# Side-chain replacements in a minibinder against an antibiotic biosynthesis monooxygenase

The target was an antibiotic biosynthesis monooxygenase from Alphaproteobacteria.

Target sequence: MKLCIISEFTCDFNAYEAMIEGNRDQVMQFCSEMTLAKVSDHKCILVADVTDPAGLHAHMSTPEMRQWDEDNGCVDTVFLMEPAAA

Starting binder: SEEEERRRRKELIRRLREILRRLEERGEMTEEEVEAYYAAQTELLRMPPADVSEEEVAYLGFLALGPSRGKLSPAQRELFRRFLDLLEKAD

Computed backbone of the complex, before any changes:
């Protein structure tokens, strides 16, 4: 399952990137690939190839992750991706 | 077994519909409701109905995830309702 997650936050991108890198080992148990791209100081795009959606959902919804999102004003918009027409 | 999974799905859907009803009345979830909301979604993602693809269930589950601050936008509430309707119609 390929997801595109557009995130906006009140912290700067370096703080968001640090959170992603601090969780990479755990997230990669549920994904085969994960790419983070900076859009601005307060916005980014995360593209992931999710192999265990339930595991990823559980990881992202822990009290710790929910508190991080609240503290940093993080709002996600999720898209299911499909390759462009061949 | 399939009967146990079907029974558990119905119970989880019932719980989530009650949380959704209270959210629409009050504008936000309590901390206990937030925990129940995410735990129930995780459990449903591990028991997809046989006639709904795992990708479709997962996608709708992620769309319903939204901001984890105990609030859902009107659009997210609609997606959450559609997620529950999909699971309830599936057997």
């Amino acid at each position: 399952m390929k997801l595109c997650i557009i995130s906006e936050f009140t912290c700067d991108f370096n703080a968001y990137e640090a959170m992603i890198e601090g969780n990479r080992d755990q997230v990669m148990q549920f994904c085969s690939e994960m790419t983070l791209a900076k859009v601005s100081d307060h916005k980014c795009i995360l593209v992931a190839d999710v192999t265990d959606p339930a595991g990823l959902h559980a990881h992202m919804s822990t009290p710790e992750m929910r508190q991080w999102d609240e503290d940093n004003g993080c709002v996600d918009t999720v898209f299911l991706m499909e390759p462009a027409a061949a | 077994s399939e009967e146990e999974e079907r029974r558990r799905r119905k119970e989880l859907i019932r719980r989530l519909r009650e949380i959704l009803r209270r959210l629409e009345e009050r504008g936000e979830m309590t901390e206990e409701e937030v925990e129940a909301y995410y735990a129930a979604q995780t459990e449903l993602l591990r028991m997809p109905p046989a006639d709904v693809s795992e990708e479709e269930v997962a996608y709708l589950g992620f769309l319903a995830l939204g901001p984890s601050r105990g609030k859902l936008s009107p659009a997210q509430r609609e997606l959450f309702r559609r997620f529950l309707d999909l699971l309830e119609k599936a057997d």

All structures and effects on binding here are computed predictions, not measurements.

## Design 1: E35P and L45K

E35P with L45K was predicted to be highly detrimental to binding relative to the starting binder, the initial reference. On the binder's second helix, Glu35 had formed a salt bridge with target Arg66, and Leu45 had rested against target Ala54 and His57. The variant could not be placed reliably on the target. Proline can disrupt a helix and lysine is costly to bury, so either could have been responsible.

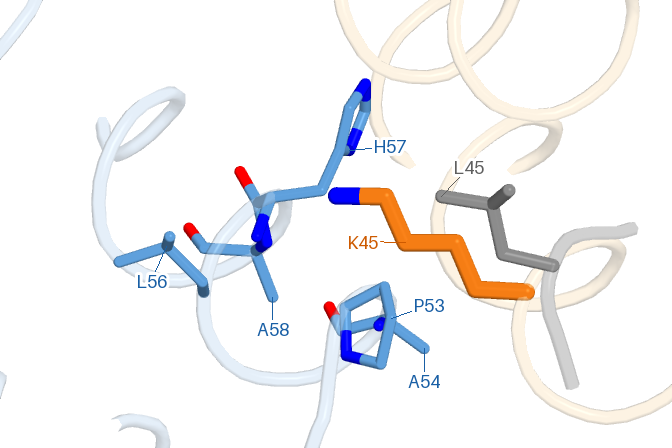
L45K laid onto the reference pose near target Ala54 and His57, with the old side chain gray, the new one orange and target residues blue. Dashes in these pictures mark polar contacts in a single prediction; the description keeps to bonds found in a majority of the models.

## Design 2: E35W and L45Y

Versus the reference, the E35W and L45Y variant was predicted to be much the weaker binder. No dependable complex emerged. Tryptophan could not supply the charge that had paired with target Arg66, and tyrosine may have been too bulky for leucine's place.

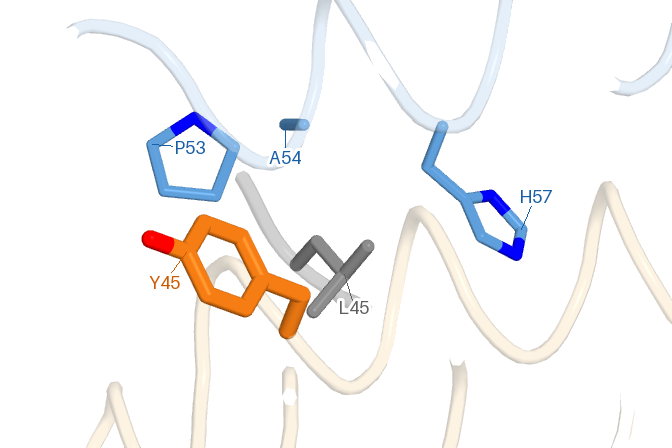
L45Y beside target Pro53, Ala54 and His57.

## Design 3: V34I

The V34I mutant was expected to bind about as well as the reference. Isoleucine leaned on target Arg66 from the second helix, as valine had, and binder Glu31 gained a salt bridge to that arginine. The extra carbon brought no evident advantage and was not kept.

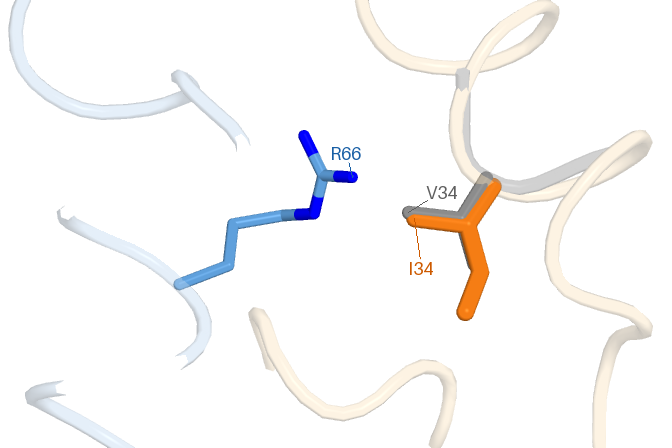
V34I next to target Arg66.

## Design 4: E35F

E35F appeared detrimental to predicted binding. Phenylalanine removed the negative charge facing target Arg66, and the binder's placement became uncertain. Because this replacement came alone, it suggested that the salt bridge was useful and an aromatic ring a poor substitute.

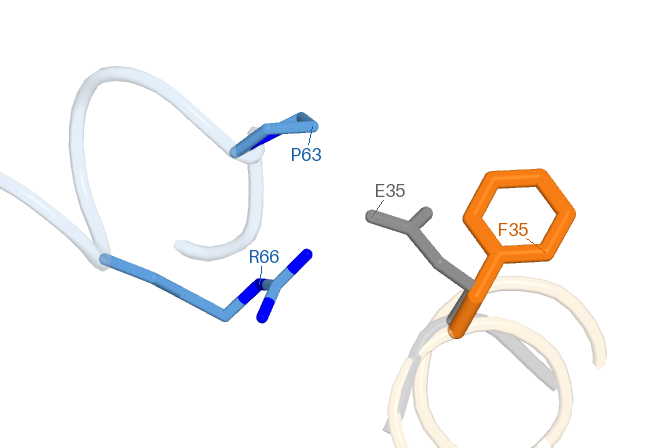
E35F with target Pro63 and Arg66.

## Design 5: L45H

Compared with the reference, L45H gave a far weaker predicted binder. Leucine's contacts with target Ala54 and His57 gave way to no trustworthy arrangement. Histidine is flatter and more polar, so this spot probably preferred leucine's branched hydrocarbon surface.

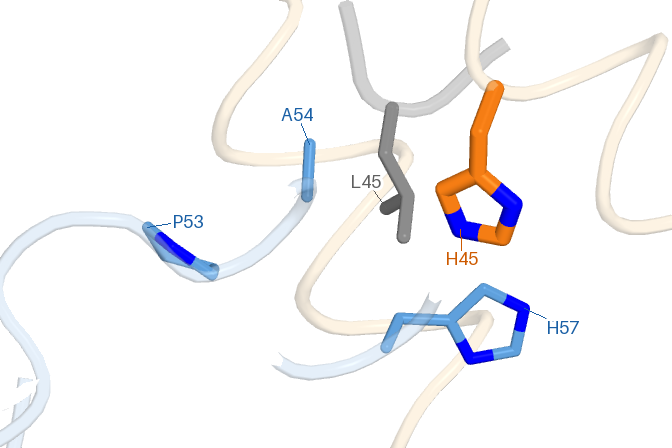
L45H near target Pro53, Ala54 and His57.

## Design 6: R46G and F62Y

The R46G and F62Y mutant was expected to bind less avidly than the reference. Binder Arg46 had touched target Ala54, while Phe62, on the third helix, had nestled among target Met1, Leu3, Pro53, Leu56, His57 and Val78. The new binding geometry was unresolved. Glycine may have loosened the second helix, or tyrosine's hydroxyl may have suited the largely nonpolar patch poorly.

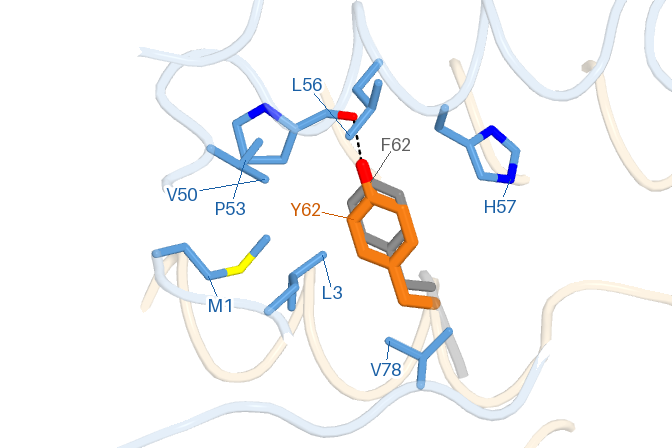
F62Y among target Met1, Leu3, Pro53, Leu56, His57 and Val78.

## Design 7: L63V and L65F

L63V with L65F appeared largely inconsequential for predicted binding. Binder Val63 settled against target Val78, which leucine had only grazed. In the following loop, Phe65 kept leucine's contact with target His57 but not with Met60, and binder Gln41 lost its hydrogen bond to His57. Gains and losses may have cancelled, and the reference stayed unchanged.

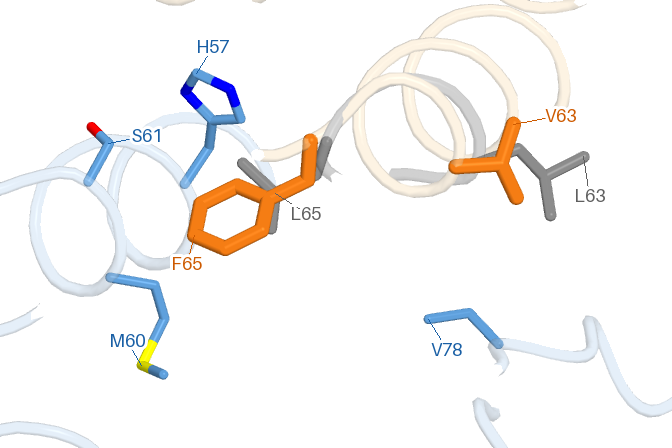
L65F and L63V with target His57, Met60, Ser61 and Val78.

## Design 8: G61A and L65M

Versus the reference, the G61A and L65M variant was predicted to be the stronger binder. Binder Ala61, like glycine, only brushed target His57. Met65 retained leucine's contacts with target His57 and Met60 and also reached Ser61. Elsewhere, binder Glu31 gained a salt bridge to target Arg66, Tyr59 met target Val78, and Phe62 met target Met60.

Alanine may have steadied the third helix, while flexible methionine may have followed the target's surface more closely, but neither was tested alone. Both were carried into the new reference.

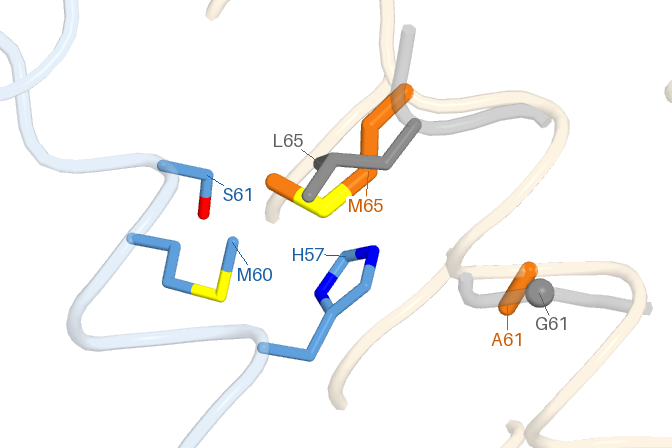
L65M and G61A beside target His57, Met60 and Ser61.

## Design 9: F62M

The F62M mutant was expected to hold the target less tightly than the reference. Phenylalanine had contacted target Met1, Leu3, Pro53, Leu56, His57 and Met60, whereas methionine reached only Val78. Binder Tyr59 also lost its contact with target Val78, as did Met65 with target Ser61. Being hydrophobic was apparently not enough, and the broad ring probably filled this patch better.

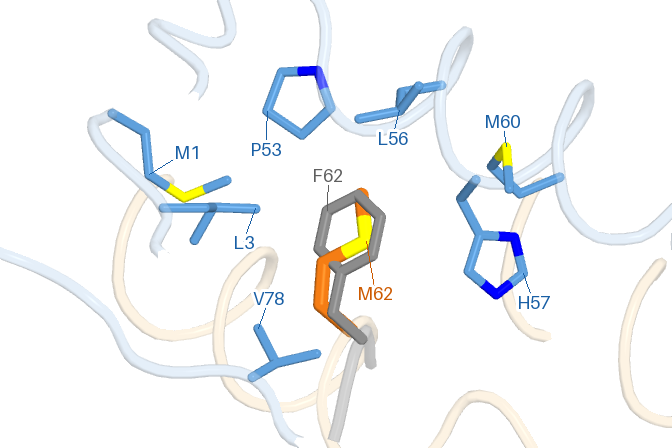
F62M amid target Met1, Leu3, Pro53, Leu56, His57, Met60 and Val78.

## Design 10: Q41N and L63Y

Q41N with L63Y appeared very damaging to predicted binding. Binder Gln41 had lain against target His57 and hydrogen-bonded to it, and Leu63 had contacted target Val78. The variant had no convincing placement. Asparagine, a carbon shorter than glutamine, may have fallen short of the histidine, or tyrosine may have crowded the valine.

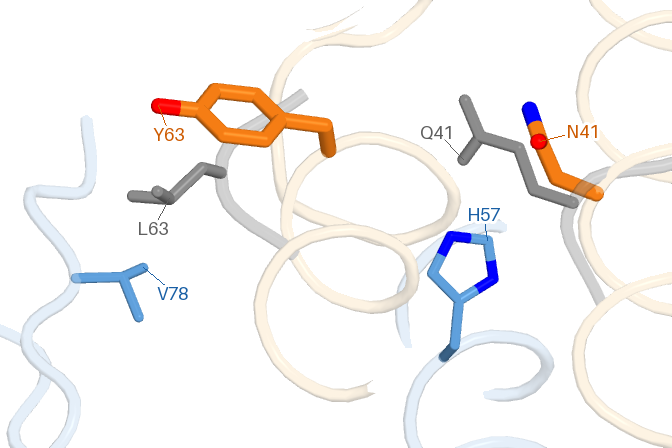
Q41N and L63Y superimposed on the reference pose, with target His57 and Val78.

## Design 11: T42R

Against the reference, T42R was modelled as much the weaker binder. From the second helix, threonine had hydrogen-bonded to target His57 and touched Ala58. No reliable contacts could be assigned to arginine, whose long, charged side chain plausibly did not fit where a small hydroxyl-bearing one had.

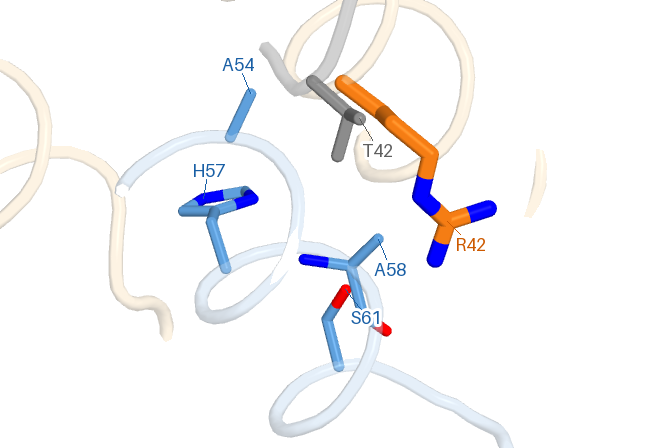
T42R laid onto the reference pose near target Ala54, His57, Ala58 and Ser61.

## Design 12: L45A

The L45A mutant was expected to bind less avidly than the reference. Alanine removed most of the side chain that had covered target Ala54 and His57, leaving the complex ill-defined. Taken with L45H, this suggested that the position needed both nonpolar character and sufficient size.

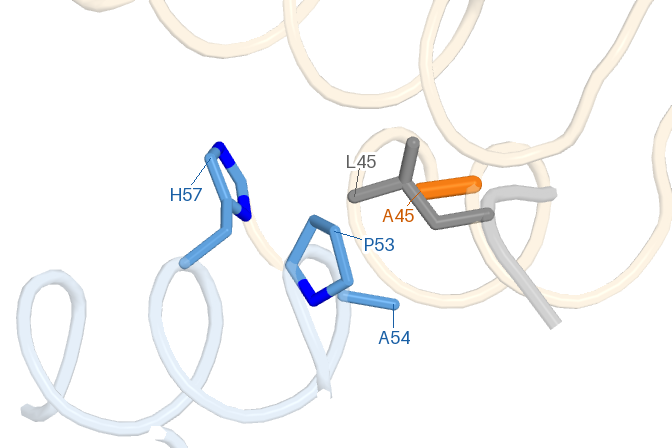
L45A facing target Pro53, Ala54 and His57.

## Design 13: R46N and A61K

R46N with A61K was predicted to be strongly detrimental to binding. Binder Arg46 had rested on target Ala54, and Ala61 had skimmed target His57. The variant's position on the target was unclear. Lysine may have forced bulk and charge into a narrow gap, or asparagine, a poor helix former, may have failed to replace arginine's packing.

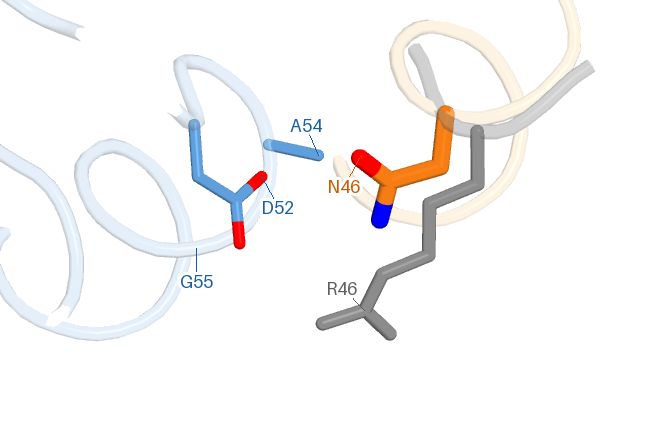
R46N overlaid on the reference pose beside target Asp52, Ala54 and Gly55.

## Design 14: L79A

Versus the reference, L79A was predicted to be by far the stronger binder. Neither leucine nor alanine at this position on the binder's fourth helix touched the target consistently, so direct contacts did not explain the gain. The smaller side chain might have let the binder's helices settle into a more suitable arrangement. This design became the reference.

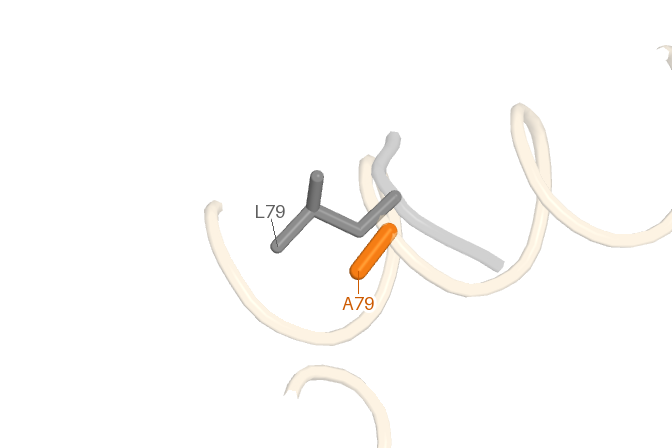
L79A in the binder, with no target residue near enough to draw.

## Design 15: Y59E

The Y59E mutant was expected to bind far less avidly than the reference. From the third helix, tyrosine had lain along target strand residues Val78, Phe79 and Leu80 and hydrogen-bonded to the Val78 backbone. Glutamate kept only the Leu80 contact. Binder Glu55 also parted from target Met1, and Phe62 from target Met60. A carboxylate probably could replace neither the ring's nonpolar face nor the hydroxyl's ability to donate a hydrogen bond.

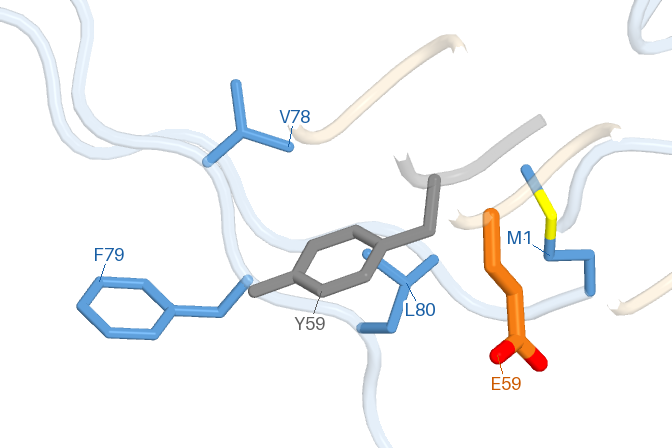
Y59E alongside target Met1, Val78, Phe79 and Leu80.

## Design 16: V34I and D51G

V34I with D51G appeared to leave predicted binding about the same. Isoleucine again took over valine's contact with target Arg66, and binder loop position 51 made no lasting target contact as either aspartate or glycine. The pair was not adopted.

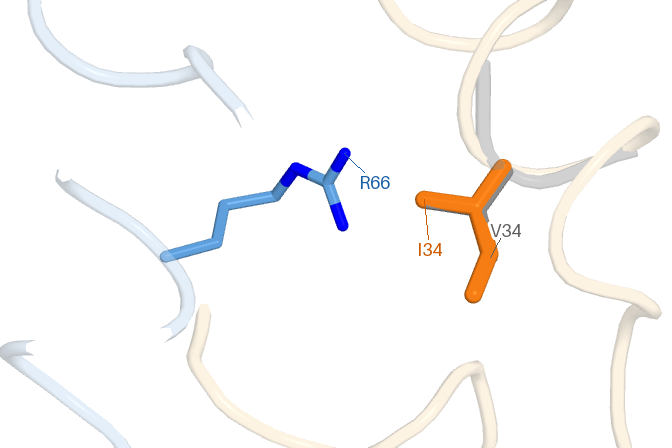
V34I against target Arg66.

## Design 17: T42F and E55I

Relative to the reference, the T42F and E55I variant was the weaker predicted binder. Binder Phe42 touched target Ala54 and Ala58 but lacked threonine's hydrogen bond to His57. On the third helix, Ile55 kept glutamate's contact with target Leu80 but not with Met1. Either loss might have outweighed the added nonpolar surface.

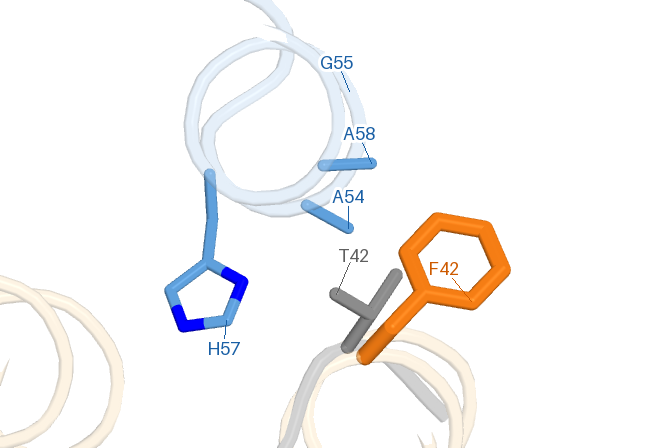
T42F near target Ala54, Gly55, His57 and Ala58.

## Design 18: E28R and D51G

The E28R and D51G mutant was expected to bind more avidly than the reference. Both positions lay in binder loops, without persistent target contact before or after, and binder Arg69 stopped packing against target Glu70. The contacts therefore left the gain unexplained. A more positive net charge or altered loop flexibility may have helped. D51G had made little difference alongside V34I, but E28R was never tested alone. Both entered the new reference.

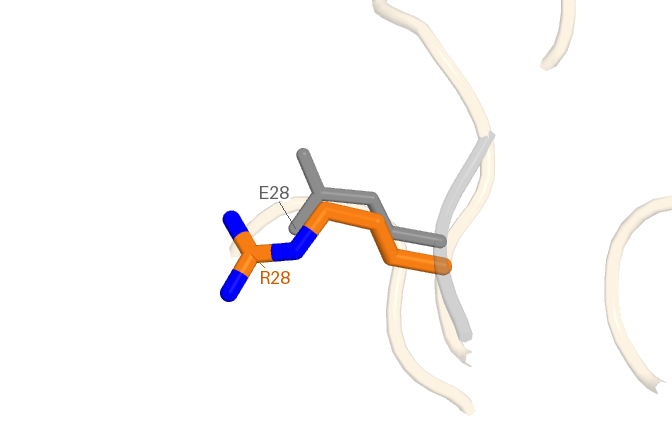
E28R in the binder, too far from the target for any of its residues to be drawn.

## Design 19: A61G and M65F

A61G with M65F appeared highly detrimental to predicted binding. Binder Gly61 still grazed target His57, and Phe65 touched target His57, Met60 and Ser61, as methionine had. These unchanged partners did not account for the loss. Glycine may have destabilized the helix, or the rigid ring may have fitted less comfortably, and either reading agreed with design 8.

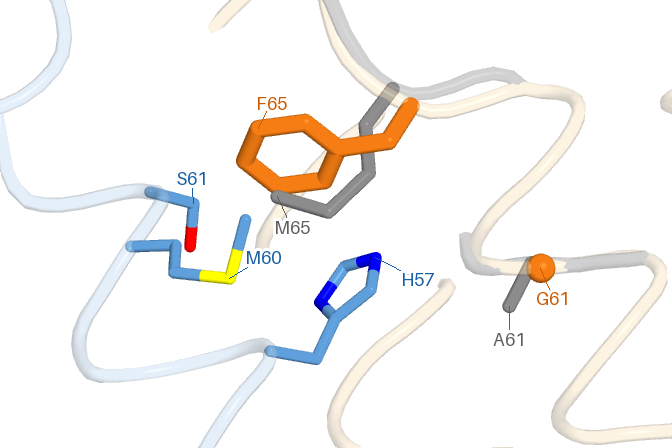
M65F and A61G with target His57, Met60 and Ser61.

## The final design

Design 18 was the best overall. It carried G61A, L65M, L79A, E28R and D51G, had a confidently modelled interface, and was predicted to bind far better than the starting binder.

Final sequence: SEEEERRRRKELIRRLREILRRLEERGRMTEEEVEAYYAAQTELLRMPPAGVSEEEVAYLAFLAMGPSRGKLSPAQREAFRRFLDLLEKAD

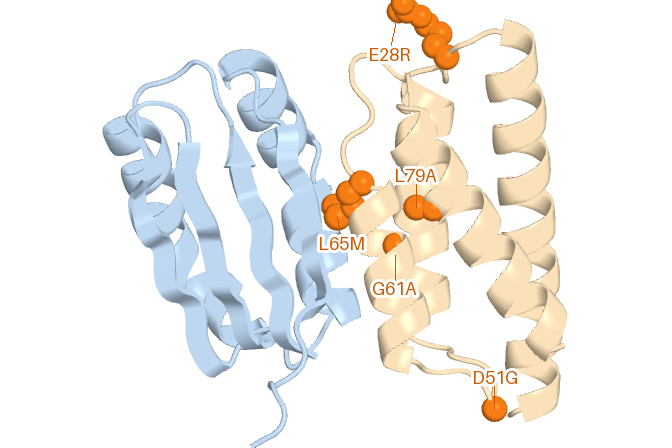
The final complex, with the target pale blue, the binder pale orange and side chains that differ from the start as orange spheres.

## What this target wants from a binder

The predictions favored a nonpolar center built on binder Phe62, against target Leu3, Pro53, Leu56, His57 and Met60. Binder Tyr59 supplied a ring and a hydrogen bond along target residues 78 to 80, while Leu45 gave target Ala54 and His57 a sizeable aliphatic partner. Small Ala61 and flexible Met65 were favored as a pair on the binder.

Around that center, the preferred designs kept binder Gln41 and Thr42 as neutral hydrogen-bonding partners for target His57. Acidic Glu35, joined by Glu31, paired with target Arg66, and binder Arg69 formed a salt bridge with target Glu70. Binder position 34 accepted valine or isoleucine. Away from the interface, the predictions favored binder Ala79, and Arg28 together with Gly51.

Among single replacements in the binder, they argued against a ring in place of the acid at 35, arginine at 42, histidine or alanine at 45, an acid at 59 and methionine at 62.